# Shaping a nanobody against a Microviridae DNA binding protein

The target's only cysteine sits on a strand, at a site where strands, helices and loops present a mix of greasy and charged side chains. That target is a DNA binding protein from unclassified Microviridae, possibly just one domain of it, and the binder is a nanobody. All structures and outcomes here are computed predictions, plausible but untested by experiment.

Target sequence: MRTNIFSVYDSKALCYGVPFFMATVGAAVRAFQDVANDVNSVINRHPMDFVLYKIGEFDDEKGIVESLQPFISLGHGGDFVKPVSGVLKMTEGVK

Starting nanobody: QVQLVESGGGLVQAGDSLRLSCAASGRPFNLYHMGWFRQALGKEREFVAVILFSGRITYYTDSVKGRFTISRDNAKNTVYLQMNSLKPEDTAVYYCARVLTSRLEDVTGEDDAGYWGQGTQVTVSS

This is the structural model for those sequences.
Amino acid sequence: MRTNIFSVYDSKALCYGVPFFMATVGAAVRAFQDVANDVNSVINRHPMDFVLYKIGEFDDEKGIVESLQPFISLGHGGDFVKPVSGVLKMTEGVK
Amino acid sequence: QVQLVESGGGLVQAGDSLRLSCAASGRPFNLYHMGWFRQALGKEREFVAVILFSGRITYYTDSVKGRFTISRDNAKNTVYLQMNSLKPEDTAVYYCARVLTSRLEDVTGEDDAGYWGQGTQVTVSS
Repeated sequence: MRTNIFSVYDSKALCYGVPFFMATVGAAVRAFQDVANDVNSVINRHPMDFVLYKIGEFDDEKGIVESLQPFISLGHGGDFVKPVSGVLKMTEGVK
Repeated sequence: QVQLVESGGGLVQAGDSLRLSCAASGRPFNLYHMGWFRQALGKEREFVAVILFSGRITYYTDSVKGRFTISRDNAKNTVYLQMNSLKPEDTAVYYCARVLTSRLEDVTGEDDAGYWGQGTQVTVSS
């Protein structure tokens, strides 16, 4: 089985967060979006400073970590923060 | 809602050590910067230490450098403050909180933190 590996890059600290595993890309995006919409998070306070990346995969049969090069950007914090008016960010620009 | 519950405070003598714990519940702990603040009687709450969600980057107020160590365990959703060589001036209520900036030299007080625990009292007698 292969498990996806993700990290959040902090462009002000110039470092990646501790890698974390999710079964799907959608689960990682949802978790990141939830934090980005928490007013008590650094990602909500400074959303354009943080990027969610898929950085690799783990094969649990072979014990192999495979790094992606380049990393796949899944978006900045700003892509997921709700507008002040309460409109969901995904509805902006959609008809 | 996130709950932050501090523990490990107490009455100790100067030169002793204490380890504070802050247990967090709720959403992914691993994407939050975390910190410790303290408030002595009659004073404003002040910054003590911060650990970024990378787990590697830490910063301390000058008065505790070399004596205090902040750490985190993302599997347990817990932040720790190891306090060594305690002094009477370390007497305060210690709070954990989320830190809302990666610019560590700018962390001065309550404006750079959100959501607070109830605090744990540390008293250091001479």

Numbering is sequential along each chain, not by an antibody scheme. Swaps always refer to the nanobody, and each mutant is made from, and compared with, the best design so far.

## 1. F53W+R98Q

Q: What does F53W+R98Q do to the starting design?

A: It is predicted to diminish binding sharply. CDR2's Phe53 originally rests against target Val8, Gly17, Val42 and Phe50, while CDR3's Arg98 forms a salt bridge with target Asp38. The mutant cannot be placed reliably. Tryptophan's bulk, the lost charge or both could be responsible.

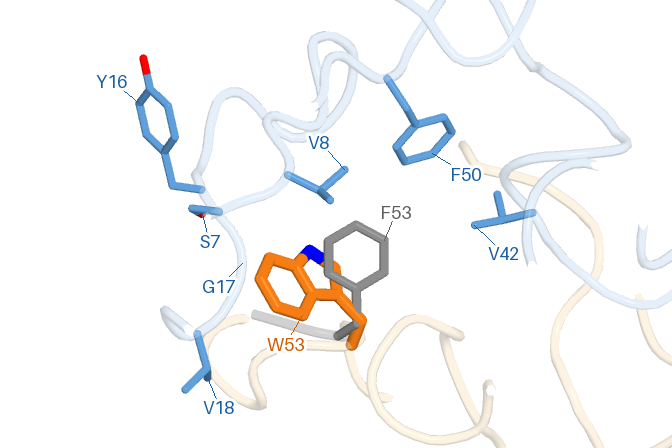
F53W overlaid on the earlier pose near target Val8, Val42 and Phe50, with the old side chain gray, the new one orange and target residues blue. Each close-up shows one of several predicted models, with close polar atoms joined by dashes; some don't hold up in repeat predictions, and the text doesn't count them.

## 2. L31Q

Q: How does L31Q fare in CDR1?

A: Predicted binding falls steeply, and no dependable pose emerges. Leu31 lies against target Val8, Phe32 and Val35, a hydrophobic patch that probably offers glutamine's amide no hydrogen-bond partner.

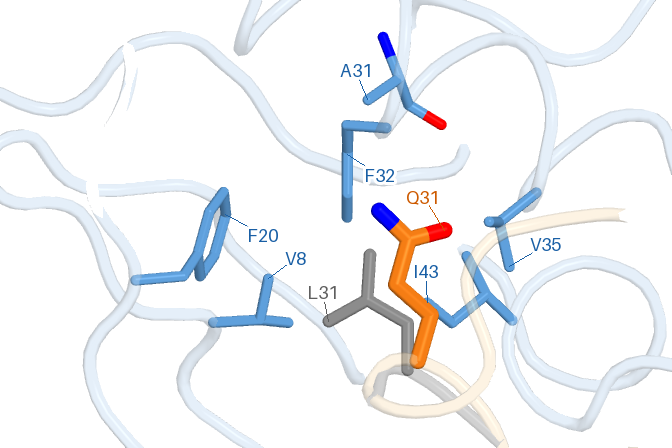
L31Q overlaid on the earlier pose, with target Val8, Phe32 and Val35.

## 3. L100T

Q: What follows from L100T in CDR3?

A: This swap is predicted to diminish binding greatly. Leu100 covers target Asn40, Ser41 and Arg45, and its backbone hydrogen-bonds to target His46. The mutant's placement is uncertain, perhaps because threonine is too short to span that surface.

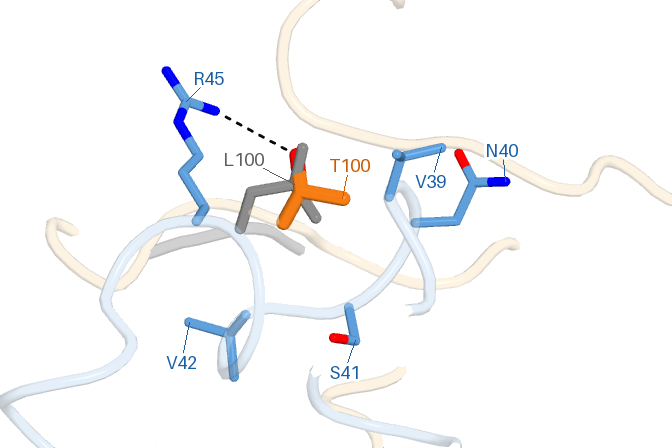
L100T beside target Asn40, Ser41 and Arg45.

## 4. T101V

Q: What about T101V, next door?

A: A large loss of binding is predicted, with no trustworthy pose. Thr101 only grazes target Val42 and His46, so contacts do not explain this. Valine is similar in shape, hinting that the hydroxyl helps organize CDR3.

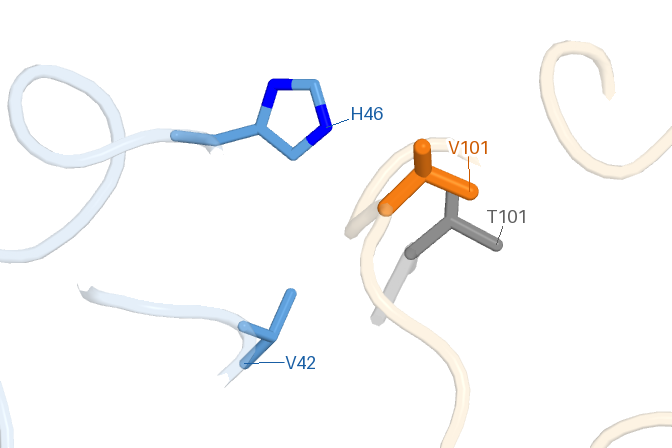
T101V near target Val42 and His46.

## 5. S102W+Y115G

Q: How does CDR3 respond to S102W+Y115G?

A: The pair is predicted to diminish binding severely, leaving the pose unresolved. Ser102 hydrogen-bonds to target Asp10, and Tyr115 leans on target Asn40. Replacing a small hydroxyl with a large ring could hurt, as could removing the tyrosine side chain.

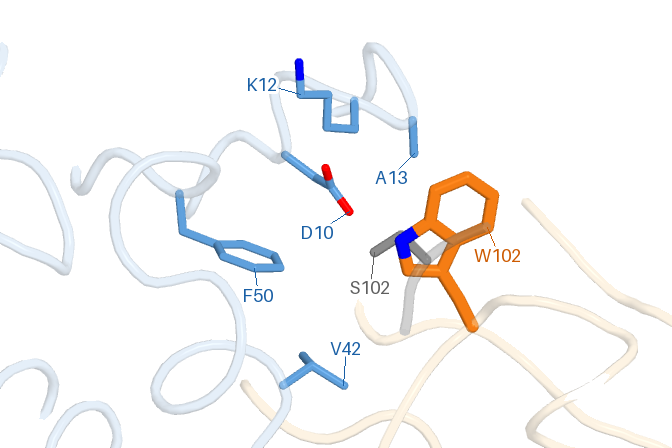
S102W with target Asp10, Lys12 and Ala13.

## 6. S54K+R56G

Q: What happens with S54K+R56G in CDR2?

A: Modelled binding drops heavily, and the complex becomes uncertain. Ser54 brushes the target from Cys15 to Val18, and Arg56 just reaches Cys15. Such light contacts explain little, though lysine might crowd the strand or glycine loosen the loop.

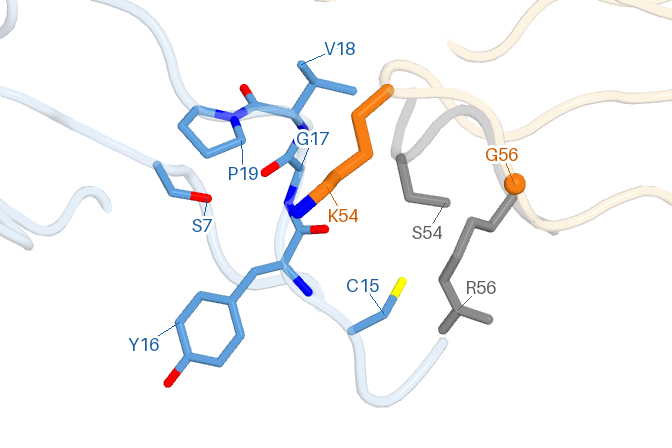
S54K+R56G overlaid on the earlier pose, along target Cys15 to Val18.

## 7. V99S

Q: Where does V99S lead?

A: It is predicted to diminish binding drastically, with no reliable placement. CDR3's Val99 hardly meets target Val42, so the cause may lie within the nanobody, where valine could brace the loop.

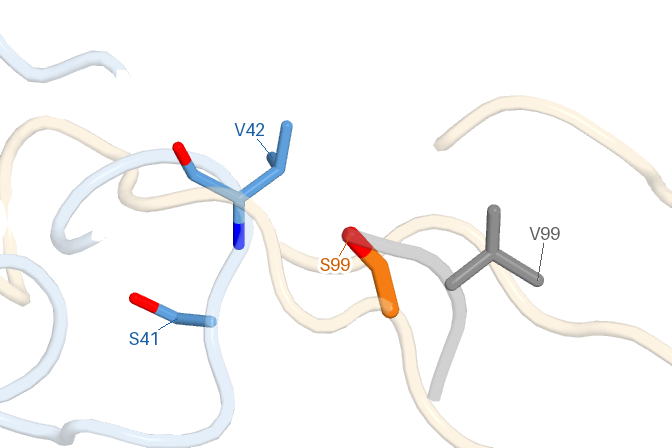
V99S overlaid on the earlier pose, near target Ser41 and Val42.

## 8. F53K+V99H

Q: And F53K+V99H?

A: Much weaker binding is predicted, without a settled pose. Lysine would bring a charge to the hydrophobic target surface under Phe53, while histidine could disturb whatever support Val99 provides. Their effects cannot be separated.

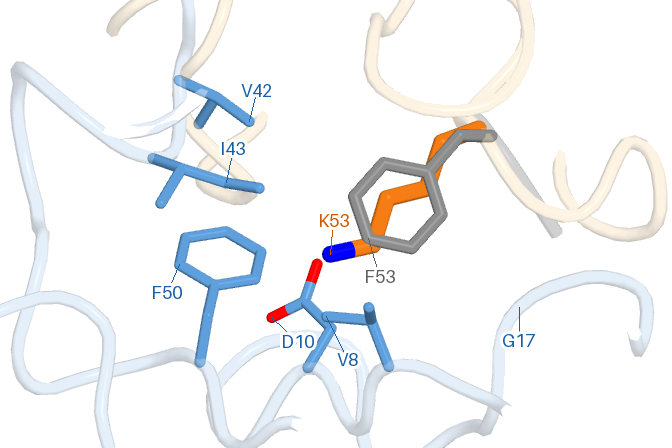
F53K overlaid on the earlier pose, among target Val8, Val42 and Phe50.

## 9. Y32R

Q: What does Y32R do in CDR1?

A: The swap is predicted to diminish binding strongly, and the pose is left in doubt. Tyr32 lies against target Val35, Asp38 and Ser41 and hydrogen-bonds to Asp38. Arginine could pair with that aspartate in principle, but apparently cannot replace a ring tipped with a hydroxyl.

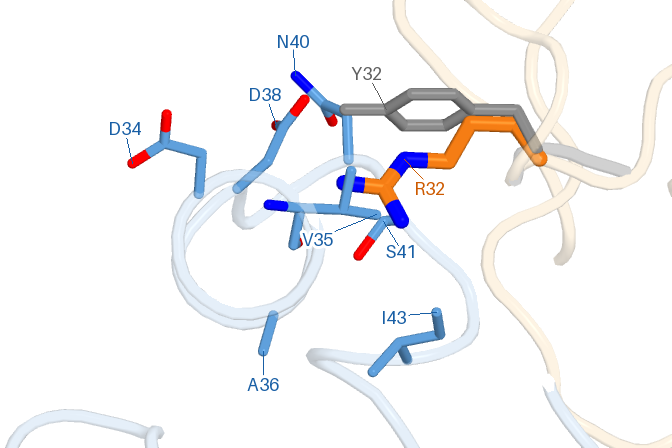
Y32R overlaid on the earlier pose, with target Val35, Asp38 and Ser41.

## 10. I57Y+R98T

Q: How does I57Y+R98T compare?

A: It is predicted to boost binding, and both swaps are carried forward. In CDR2, Tyr57 keeps isoleucine's contact with target Cys15 and adds Ala13. Thr98 retains the hydrogen bond to the backbone of target Asn40 but gives up the Asp38 salt bridge. Target Asp38 now pairs with nanobody Arg27 and hydrogen-bonds to Tyr115, and Arg27 also bonds to the backbone of target Asp34. The shorter threonine may make room for this rearrangement, though this mutant alone cannot assign credit.

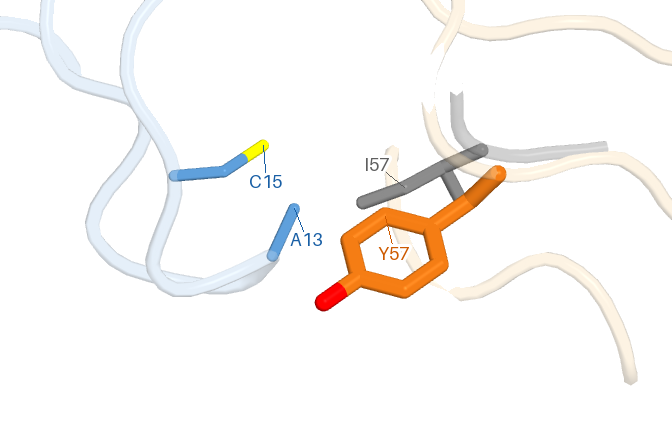
I57Y beside target Ala13 and Cys15.

## 11. P28N

Q: What comes of P28N in CDR1?

A: The swap is predicted to boost binding, so it stays. Pro28 rests on target Val35, whereas Asn28 also reaches Ala31. Nanobody Arg27 loses its newly gained links to Asp38 and the Asp34 backbone, so these seem dispensable. Removing proline may let the loop settle closer along the helix.

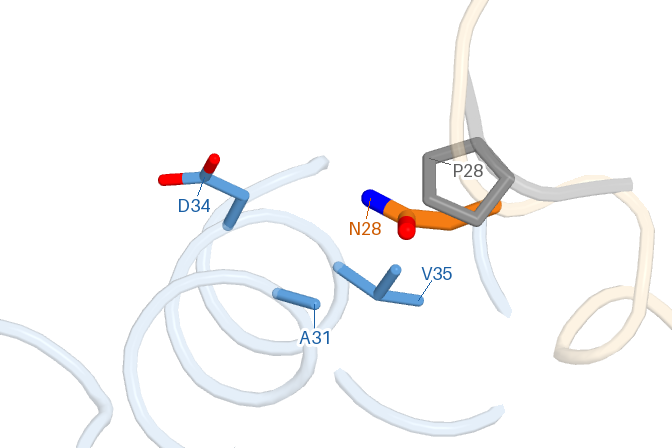
P28N with target Ala31, Asp34 and Val35.

## 12. Y57I

Q: What does Y57I, a return to the original residue, do?

A: Predicted binding improves, making this the best design so far. Ile57 keeps the contact with target Cys15 and gives up Ala13, so touching more of the target need not help. This also suggests that R98T drove the gain in mutant 10.

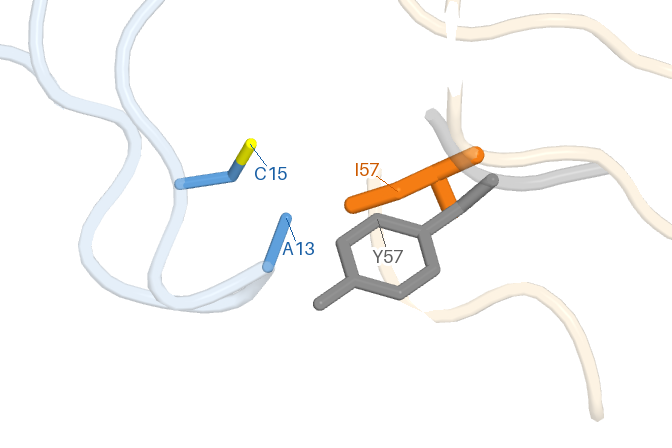
Y57I beside target Ala13 and Cys15.

## 13. Y32L+R56Y

Q: How does Y32L+R56Y turn out?

A: Together they are predicted to diminish binding sharply, and no credible pose remains. Leucine cannot make Tyr32's hydrogen bond to target Asp38, which fits the earlier hint that tyrosine suits this spot. The swap at peripheral Arg56 may also contribute.

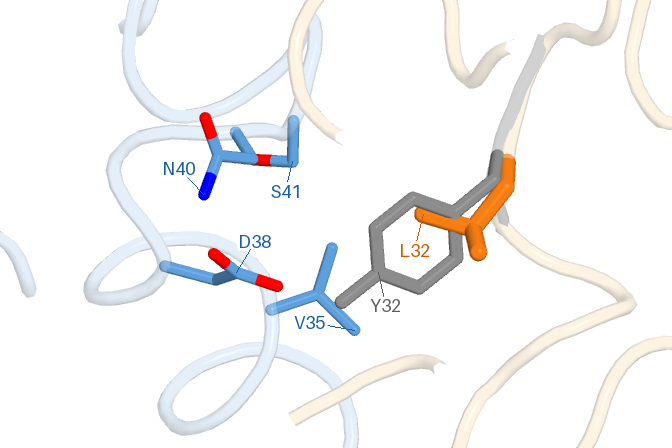
Y32L overlaid on the earlier pose, with target Val35, Asp38 and Ser41.

## 14. T98Y+Y115W

Q: What is the effect of T98Y+Y115W?

A: A steep fall in binding is predicted, with the placement unresolved. Thr98 bonds to the backbone of target Asn40, while Tyr115 lies against Asp38 and Asn40 and hydrogen-bonds to Asp38. Enlarging both may crowd this target loop, and tryptophan lacks tyrosine's hydroxyl.

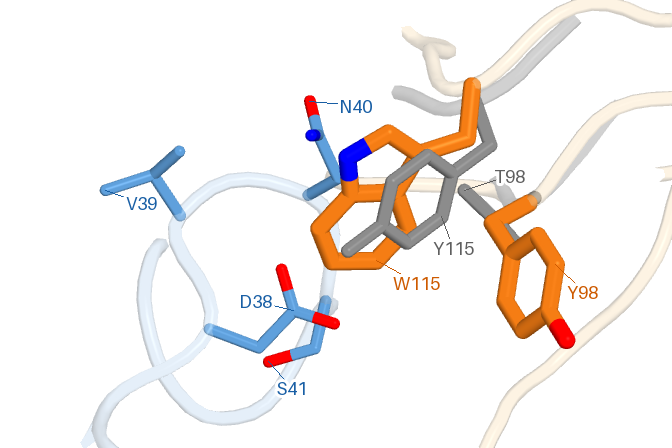
T98Y+Y115W overlaid on the earlier pose, near target Asp38 and Asn40.

## 15. S54Y

Q: What does S54Y bring to CDR2?

A: It is predicted to diminish binding greatly. Like Ser54, Tyr54 touches target Cys15, and it adds a hydrogen bond to target Asp10. However, the nanobody loses the His33 bond to Asp10, the Ile57 contact with Cys15 and the Leu100 backbone bond to His46. The ring seems to win its place by displacing other anchors.

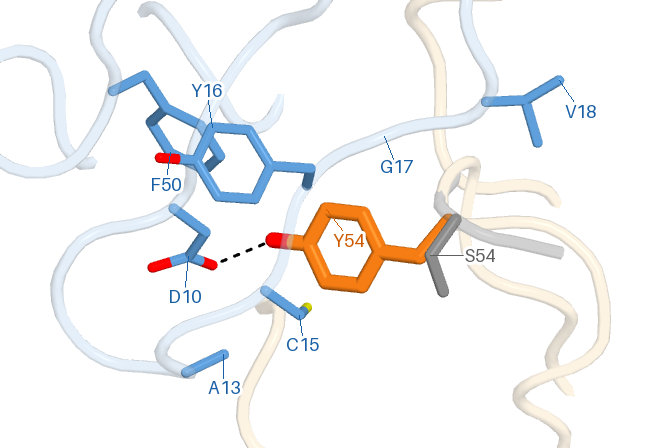
S54Y with target Asp10 and Cys15.

## 16. N28Y+T98R

Q: How does N28Y+T98R perform?

A: Modelled binding weakens. Tyr28 keeps target Ala31 and Val35 and adds a hydrogen bond to Asp34. Arg98 restores the salt bridge with target Asp38, but its bond to the Asn40 backbone is missing and Tyr115 loses hold of Asp38. Arginine may compete with Tyr115, although Tyr28 could share the blame.

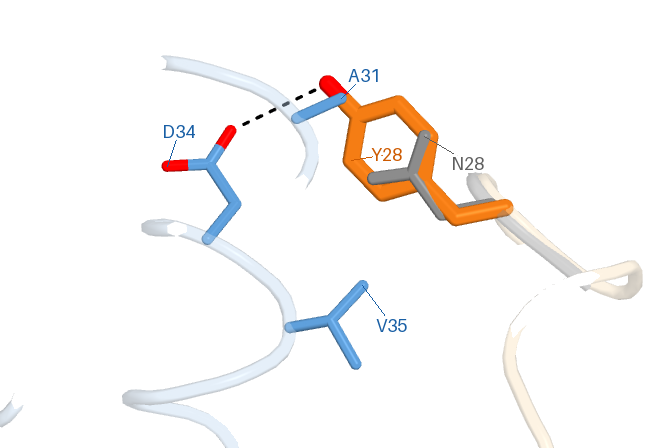
N28Y beside target Ala31, Asp34 and Val35.

## 17. S102F

Q: What happens with S102F in CDR3?

A: This swap is predicted to diminish binding. Phe102 reaches target Lys12 and Ala13, but target Asp10 loses its hydrogen bonds from both Ser102 and nanobody His33. The new nonpolar contact probably cannot repay the cost of stranding that carboxylate.

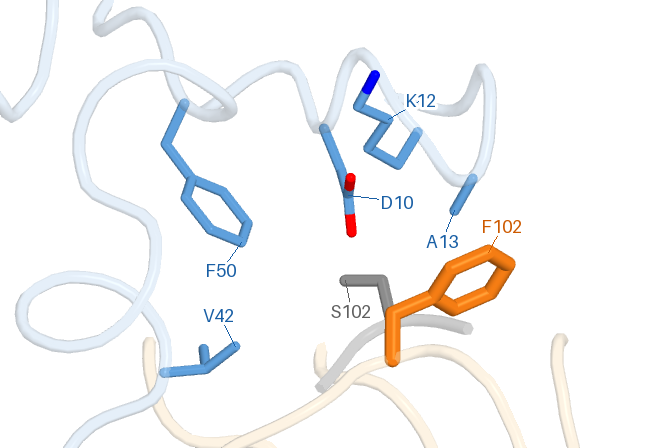
S102F with target Asp10, Lys12 and Ala13.

## What this target wants

The best design overall is mutant 12, which differs from the start by P28N+R98T. It is predicted to bind far better, with a confidently modelled interface.

Final nanobody: QVQLVESGGGLVQAGDSLRLSCAASGRNFNLYHMGWFRQALGKEREFVAVILFSGRITYYTDSVKGRFTISRDNAKNTVYLQMNSLKPEDTAVYYCATVLTSRLEDVTGEDDAGYWGQGTQVTVSS

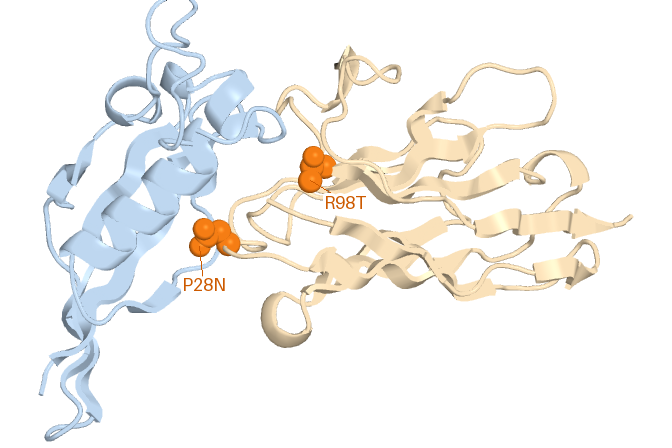
The final complex, with the target pale blue, the nanobody pale orange and side chains that differ from the start as orange spheres.

The predictions favor hydrophobic side chains at nanobody Leu31 and Phe53, covering target Val8, Val35 and Phe50, with Leu100 spanning target Asn40, Ser41 and Arg45. Around target Cys15 they favor a small Ser54 and an aliphatic Ile57, and along the target helix, Asn28 over proline.

For the target's aspartates, they favor hydrogen-bond donors: nanobody His33 and Ser102 for Asp10, and Tyr32 and Tyr115 for Asp38. A compact Thr98 appears preferable to a salt-bridging arginine. Nanobody Val99 and Thr101 seem worth keeping despite their light contact.

They argue against polar swaps over the hydrophobic patch, large rings at positions 54 and 102, and new contacts that displace the existing hydrogen bonds to target Asp10.